Biochemist: The target is a minimal CRISPR polymerase domain-containing protein from Streptosporangiaceae, possibly just one domain of it.

Target sequence: MAQLSHSAQVIYAYFDGDDVGPQLELRLLDNEIEEARTYSLSVSKALNRVREMLEAAGVSDVIACGGDDLIVSWPRGSISLKTINEIAADFHRLSGRTMSVGIGRSPREAAENLHRAKLMGKNQVVLPVEAAE

Starting minibinder: MSDFDEEYFRELIEKLASLLESGGSEDYLTITFPDGSDFSDDQFEELEEYLEELFELSERRRR

Co-folded model of the target and the binder:
Amino acid sequence: MAQLSHSAQVIYAYFDGDDVGPQLELRLLDNEIEEARTYSLSVSKALNRVREMLEAAGVSDVIACGGDDLIVSWPRGSISLKTINEIAADFHRLSGRTMSVGIGRSPREAAENLHRAKLMGKNQVVLPVEAAE
Amino acid sequence: MSDFDEEYFRELIEKLASLLESGGSEDYLTITFPDGSDFSDDQFEELEEYLEELFELSERRRR
């Protein structure tokens, strides 16, 4: 079990809703105020669900929580790809938006990988695979 | 699972297997989230097994 050889390793993750701002803006440009209000509440509810799932799964720190994103950390191995997929699915079900996720061994690497996810078409997780640099 | 989703999963597994054989020269992996039921529990377990093996290999190489 690799845990004994690197038990102190911390994984950083950025969970970020896709096009949340643009979708609100579209409703406002169409003067659909009640639809905008309902949408905004649905995004807030969806993000609360994401946070709940992360806390239940064993997240060790919630570093930042914005209107459409979360920055968290956990001990390597605590949270699975299946769980990350379930989180993104619940966010989509509640808000109608997909989610992009950047995973890293540092906050910078996680942020870079989130940026890759956004540039590569969104609705995806990007994570490091090879540690030889 | 549609033919596209099955092909995508196979391509992803082939990529991971290739990295494991070559010693992993890639800096990152991208996995598109499927709609709800695209990957089975067994498929996620297989992906996670490959990722864990690659991580362990990379840690040994640092030493």
């Amino acid at each position: 079990m690799a845990q004994l050889s690197h038990s102190a390793q911390v994984i950083y993750a950025y969970f970020d809703g896709d096009d949340v701002g643009p979708q609100l803006e579209l409703r406002l440009l169409d003067n659909e105020i009640e639809e905008a209000r309902t949408y905004s509440l649905s995004v807030s509810k969806a993000l609360n669900r994401v946070r709940e799932m992360l806390e239940a799964a064993g997240v060790s720190d919630v570093i930042a929580c914005g209107g459409d994103d979360l920055i968290v950390s956990w001990p390597r191995g605590s949270i699975s790809l299946k769980t990350i997929n379930e989180i993104a699915a619940d966010f989509h079900r509640l808000s109608g938006r997909t989610m992009s996720v950047g995973i890293g061994r540092s906050p910078r690497e996680a942020a870079e990988n989130l940026h890759r996810a956004k540039l590569m078409g969104k609705n995806q997780v990007v994570l490091p695979v090879e540690a030889a640099e | 699972m549609s033919d596209f989703d099955e092909e995508y999963f196979r391509e992803l597994i082939e990529k991971l297997a290739s990295l494991l054989e070559s010693g992993g020269s890639e800096d990152y992996l991208t996995i598109t989230f499927p709609d709800g039921s695209d990957f089975s529990d067994d498929q996620f377990e297989e992906l996670e097994e490959y990722l864990e093996e690659l991580f362990e290999l990379s840690e040994r190489r640092r030493r």

Where does the binder sit?

Structural biologist: Its strand pairs with the target strand carrying Val125 and Leu127, while its third helix lies against the target helix bearing Leu81, Lys82 and Asn85. Every structure and outcome here is a computer prediction, not a measurement. Each mutant is compared with the best design so far, the reference. Mutations are always in the binder, and the residues they touch are the target's.

Biochemist: What about D3E+D27P? Asp3, in the first helix, has no lasting contact, and loop residue Asp27 grazes target Pro128 and Val129.

Structural biologist: Predicted binding is essentially unchanged, so the reference stays. Glu3 makes no steady contact either, and Pro27 only skims the target from Leu127 to Glu130.

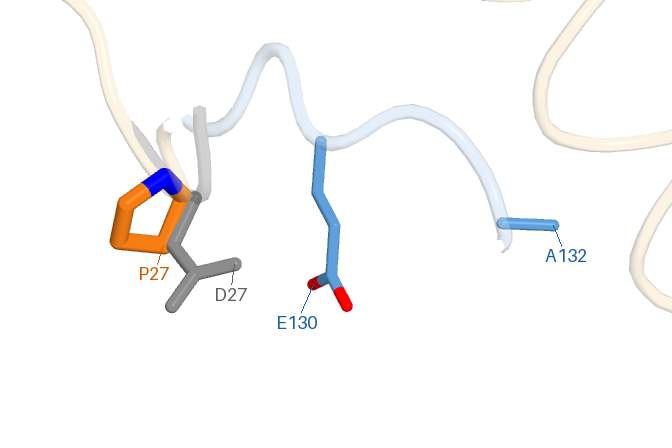
D27P near target Glu130 and Ala132, with the old side chain gray, the new one orange and target residues blue. Only one of the repeated predictions is pictured each time, with dashes for its possible hydrogen bonds; the text follows the consensus of the predictions, so the two can differ.

Biochemist: And T32N+G36A? Strand residue Thr32 brushes target Asn123 and Gln124, while Gly36, in the second helix, has no regular partner.

Structural biologist: This is predicted to strengthen binding and becomes the reference. Asn32 keeps those light contacts, Ala36 grazes Asn85, and binder Pro34 now rests on Asn123, though other contacts disappear. Alanine may steady the helix, but neither mutation is isolated.

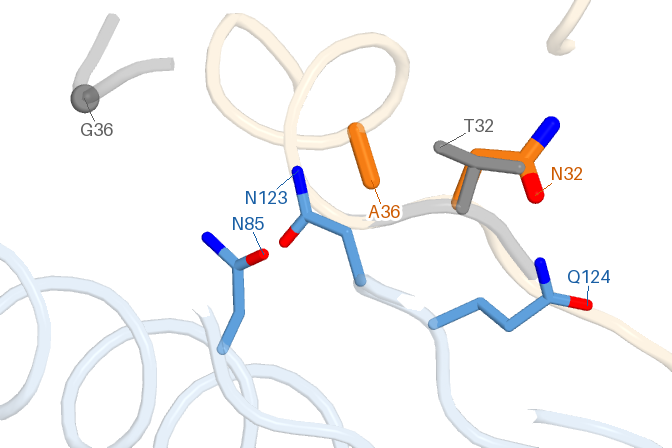
T32N+G36A with target Asn85, Asn123 and Gln124.

Biochemist: L16I+F33K? First-helix Leu16 grazes target Val129. Second-helix Phe33 nestles among Ile84, Asn85, Ala88, Val101 and Val125, and bonds backbone to backbone with Asn123.

Structural biologist: Affinity is expected to fall sharply, and no reliable bound arrangement emerges. Putting a charge in that largely nonpolar pocket is the likelier problem.

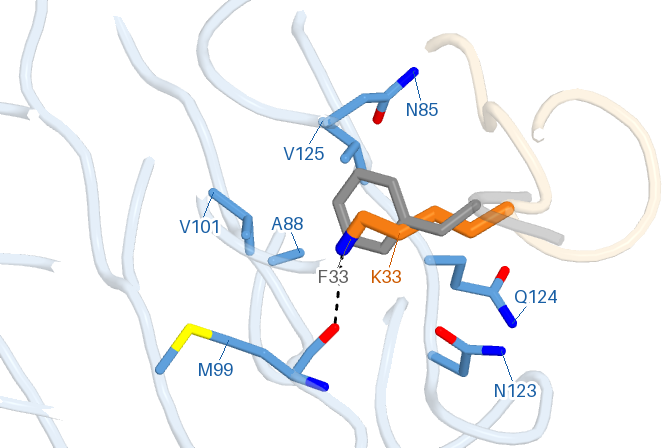
F33K with target Asn85, Ala88, Val101 and Val125.

Biochemist: What happens with L29I+S58A? Strand residue Leu29 lies against target Leu127, with their backbones hydrogen-bonded. Ser58, in the third helix, meets Glu130.

Structural biologist: The pair is predicted to weaken binding. Ile29 keeps the Leu127 contacts and adds Val129, while Ala58 leaves Glu130 and just brushes Ala131. Either the altered branching or the missing hydroxyl could be responsible.

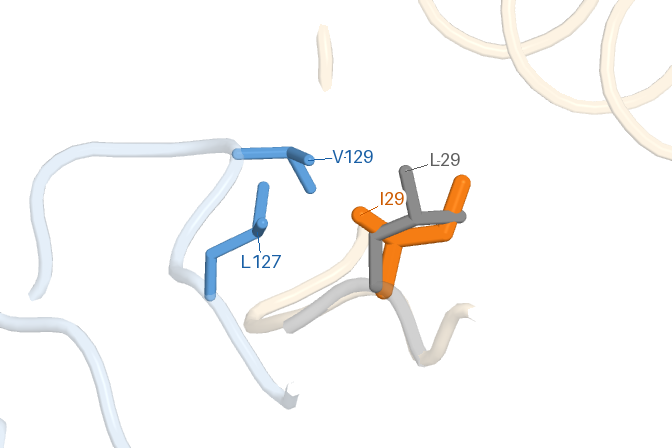
L29I beside target Leu127 and Val129.

Biochemist: L29K+N32Q changes that same leucine, plus Asn32, which lightly touches target Asn123 and Gln124.

Structural biologist: It is expected to reduce affinity greatly, and the binder's placement becomes uncertain. Lysine probably suits the nonpolar surface of Leu127 poorly, though Gln32 may contribute.

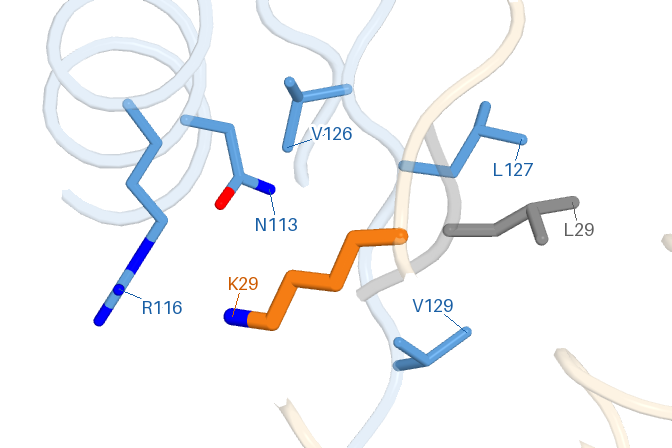
L29K with target Arg116, Leu127 and Val129.

Biochemist: How about A36S+R62L? Ala36 grazes target Asn85, and Arg62, near the binder's end, grazes Glu133.

Structural biologist: Expected affinity holds level, and the reference stands. Ser36 hydrogen-bonds to Asn85 and Leu62 finds no steady partner, so the extra bond brings no net gain.

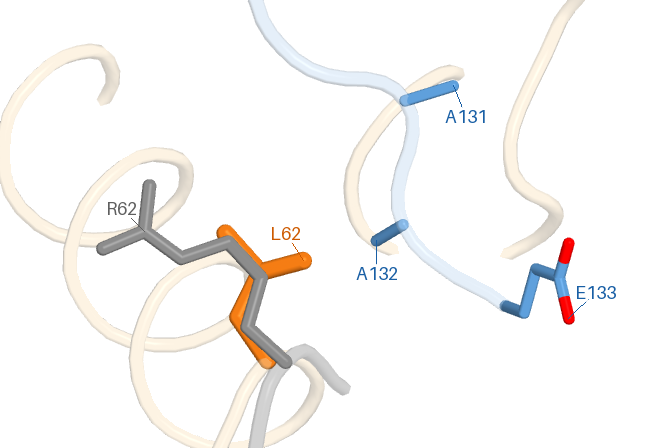
R62L near target Ala131, Ala132 and Glu133.

Biochemist: Y28A+R62V replaces that arginine along with strand residue Tyr28, which leans on target Arg116 and Val126.

Structural biologist: Weaker binding is predicted. Ala28 makes only glancing contacts, and Val62 no lasting ones. Since the previous mutant tolerates losing Arg62, the missing aromatic ring is the likelier cause.

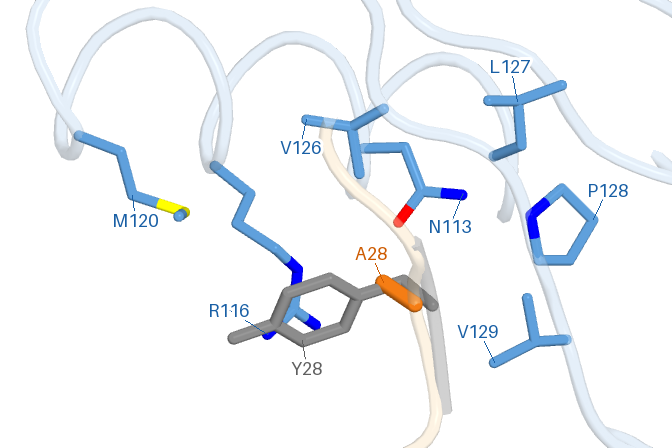
Y28A with target Arg116, Met120 and Val126.

Biochemist: And L29Y+F44L? Leu29 sits on target Leu127, and third-helix Phe44 covers Leu81, Lys82 and Asn85.

Structural biologist: This is predicted to weaken binding severely, leaving no trustworthy model of the complex. Tyrosine may crowd the paired strands, or leucine may cover the target helix too thinly.

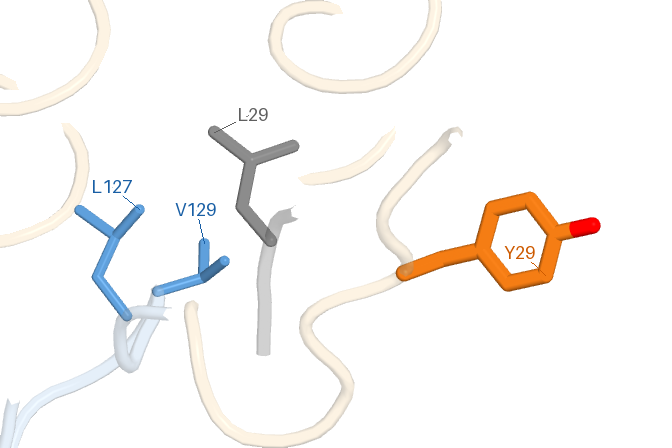
L29Y laid onto the earlier design's pose, beside target Leu127 and Val129.

Biochemist: L19S+L47I? Leu19, in the first helix, brushes target Val129, and Leu47, in the third, brushes Leu81.

Structural biologist: Binding is predicted to stay about the same, so neither is kept. Both replacements preserve those faint contacts, suggesting that these positions contribute little here.

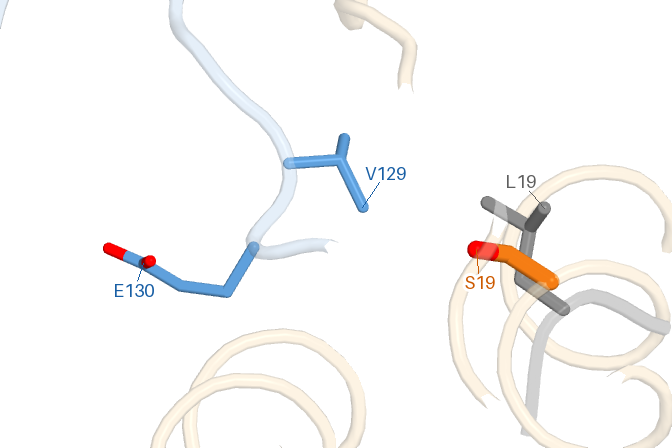
L19S near target Val129 and Glu130.

Biochemist: What about T30S+F33H? Strand residue Thr30 touches target Met120, Gln124 and Val126, and Phe33 fills its pocket beside Ala88.

Structural biologist: That is expected to enhance affinity, making it the reference. Ser30 hydrogen-bonds to Gln124. His33 keeps a ring against Ala88 and Val125 and adds hydrogen bonds to Asn85 and the backbone of Met99. These polar contacts may outweigh the lost packing, but the credit cannot be divided.

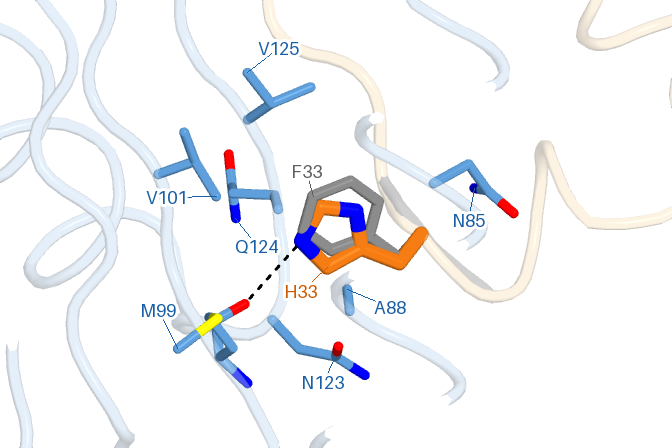
F33H with target Asn85, Ala88, Met99 and Val125.

Biochemist: Y28Q+F55E? Tyr28 now spans target Arg116, Met120 and Val126, while third-helix Phe55 rests on Gln9 and Arg76.

Structural biologist: A large loss of affinity is predicted, without a dependable docking position. Both rings are gone, and flexible polar side chains probably cannot replace their broad surfaces.

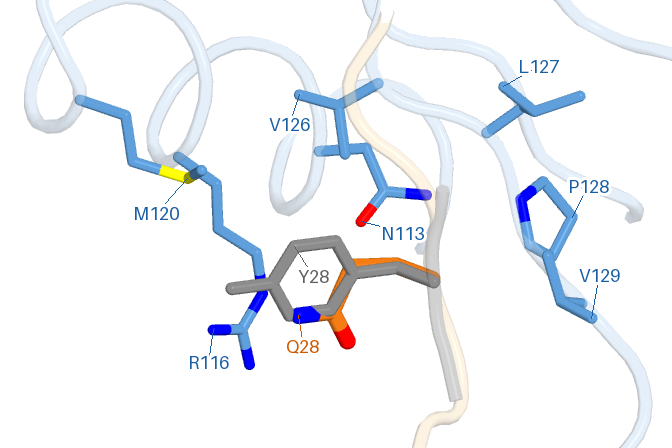
Y28Q with target Arg116, Met120 and Val126.

Biochemist: And P34L+E48V? Second-helix Pro34 grazes target Asn123. Third-helix Glu48 touches Leu81 and hydrogen-bonds to its backbone.

Structural biologist: These are expected to reduce affinity drastically, and the binding mode is unresolved. Valine's side chain cannot make that hydrogen bond, and losing proline could also reshape the second helix.

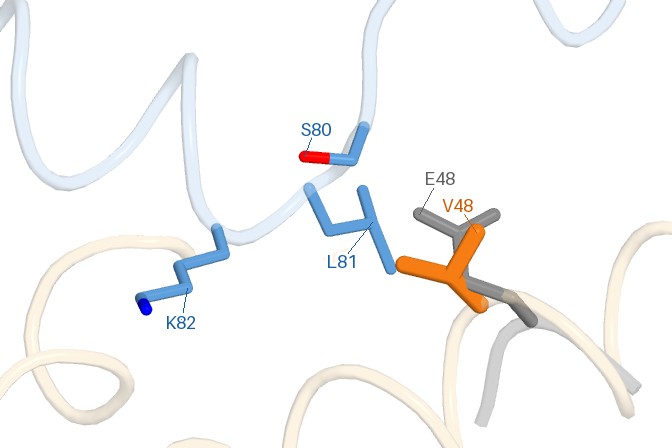
E48V laid onto the earlier design's pose, with target Ser80, Leu81 and Lys82.

Biochemist: How does L29T+S58A fare? Leu29 still lies on target Leu127, and Ser58 on Glu130.

Structural biologist: Predicted binding is much weaker, and the binder cannot be placed with confidence. The milder loss with L29I+S58A suggests that position 29 needs nonpolar bulk, although that mutant has a different reference.

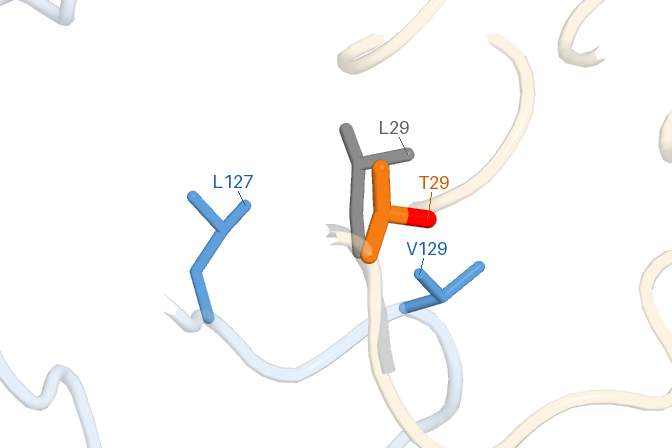
L29T beside target Leu127 and Val129.

Biochemist: D27P+E48D? In this reference, Asp27 bonds backbone to backbone with target Val129, and Glu48 bonds to the Leu81 backbone.

Structural biologist: The combination is predicted to strengthen binding and takes over as reference. Pro27 only skims Val129 and its neighbors. Asp48 keeps its hydrogen bond and adds contact with Ser80, while binder Leu47 and Leu51 settle against Leu81. The shorter acid may draw the helices together, which would fit the earlier D27P mutant being neutral.

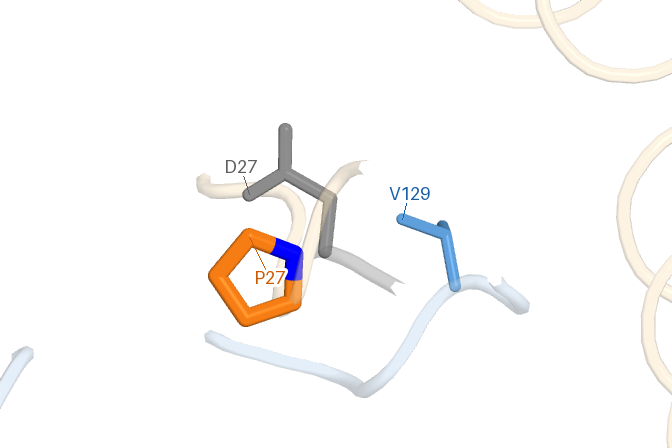
D27P beside target Val129.

Biochemist: What of L29I+H33Y? Leu29 contacts target Leu127, and His33 hydrogen-bonds to Asn85, Met99 and Asn123.

Structural biologist: Expect a steep drop in affinity. Ile29 again reaches Leu127 and Val129. Tyr33 still occupies the pocket but loses those hydrogen bonds, perhaps because it is too long. L29I also appears in an earlier weakened mutant, so both may contribute.

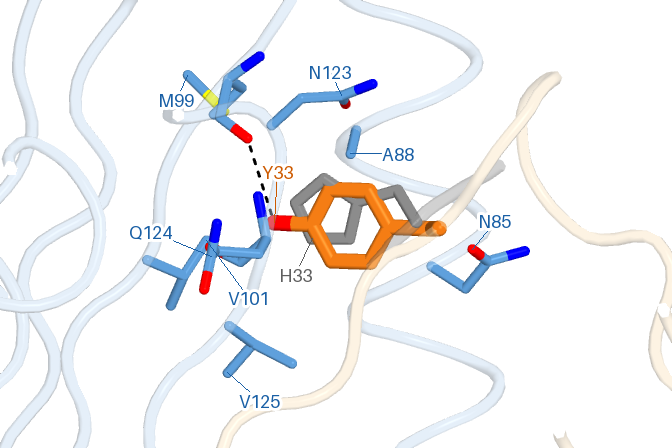
H33Y with target Asn85, Ala88, Met99 and Asn123.

Biochemist: S30V+H33F changes that histidine and Ser30, which hydrogen-bonds to target Gln124.

Structural biologist: No appreciable change in binding is predicted, so the reference remains. Val30 touches Met120, Gln124 and Val126, while Phe33 regains Ile84 and Val101 and keeps the Asn123 backbone bond. Nonpolar packing apparently compensates for the lost hydrogen bonds.

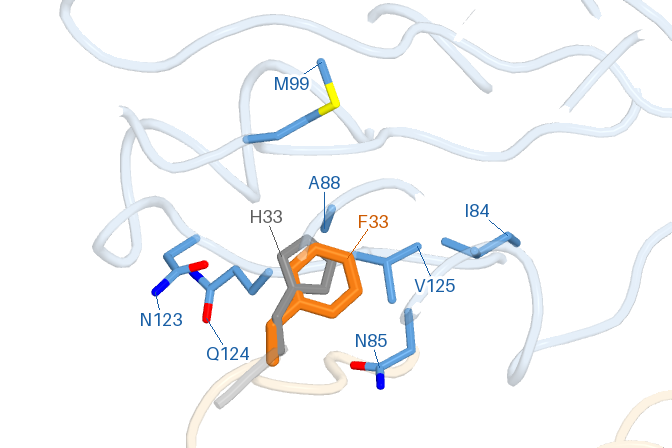
H33F with target Ile84, Asn85, Ala88 and Val125.

Biochemist: And H33Q+F44L? His33 sits against target Ala88 and bonds to Met99, while Phe44 covers Leu81, Lys82 and Asn85.

Structural biologist: They are predicted to weaken binding substantially. Gln33 hydrogen-bonds to Asn85 but loses Ala88 and Met99, and Leu44 retains only Lys82. Both sites seem to prefer a ring, though the effects cannot be separated.

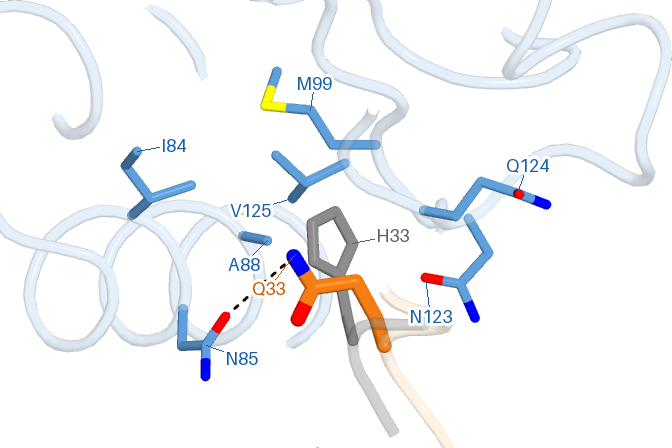
H33Q with target Asn85, Ala88, Met99 and Asn123.

Biochemist: N32S+F55W? Asn32 brushes target Asn123 and Gln124, and Phe55 now contacts Ile11, Arg76, Arg105 and Pro128.

Structural biologist: This mutant is expected to enhance affinity and becomes the reference. Ser32 has the same faint contacts. Trp55 gives up Arg105 but adds Ile103, Leu127 and a hydrogen bond to the Pro128 backbone. Its larger ring and NH donor are the likely explanation.

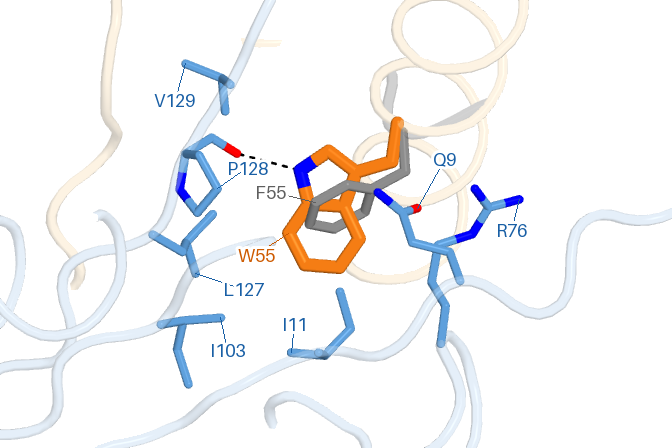
F55W with target Ile11, Arg76, Ile103, Leu127 and Pro128.

Biochemist: What about E52P+R61N, both in the third helix? Glu52 forms a salt bridge with target Arg76 and bonds to the Gly77 backbone. Arg61 lies against Ala132 and Glu133.

Structural biologist: Far weaker binding is predicted. Pro52 merely grazes Arg76, Asn61 has no steady contact, and binder Trp55 loses Ile11, Arg76 and Leu127. Proline removes the charge and probably distorts the helix that positions the tryptophan.

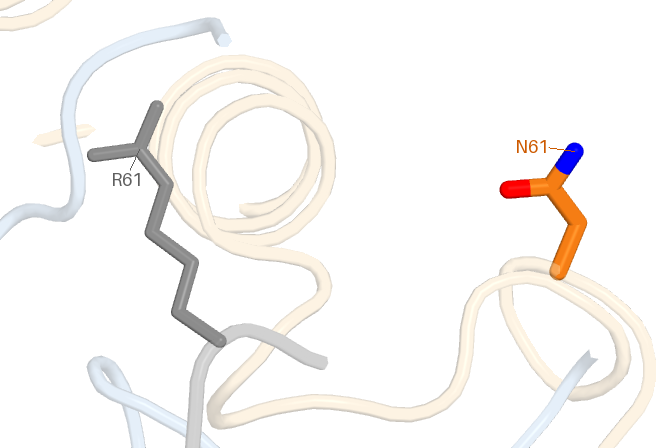
R61N, with the old binder laid onto the new pose and no target residue close enough to draw.

Biochemist: Which design is best overall?

Structural biologist: The one combining D27P+T30S+T32S+F33H+G36A+E48D+F55W. Its interface is confidently modelled, and it is predicted to bind far more strongly than the starting design.

Final sequence: MSDFDEEYFRELIEKLASLLESGGSEPYLSISHPDASDFSDDQFEELDEYLEELWELSERRRR

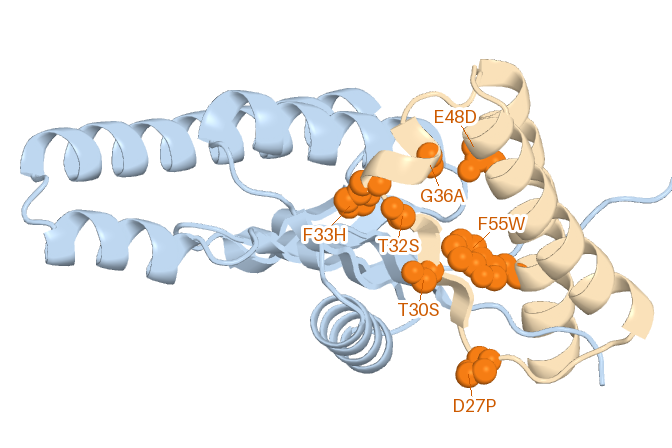
The whole final complex, with the target pale blue, the binder pale orange and side chains that differ from the start as orange spheres.

Biochemist: So what does this target want from a binder?

Structural biologist: The predictions favor backbone pairing from binder positions 29, 31 and 33 to target Leu127, Val125 and Asn123. Along that stretch they favor Tyr28 over target Arg116 and Val126, leucine at 29, and histidine or phenylalanine at 33, tested alongside serine and valine at 30, respectively.

In the binder's third helix, they favor Phe44 against target Leu81, Asp48 bonding to that residue's backbone, Glu52 paired with Arg76, and tryptophan at 55 reaching Ile103 and Pro128. Binder positions 3, 19 and 62 appear tolerant.

They argue against replacing Leu29, putting lysine, glutamine or tyrosine at 33, removing the rings at 28, 44 or 55, and placing valine at 48 or proline at 52. Because every mutant carries paired changes, each single-position preference remains an inference.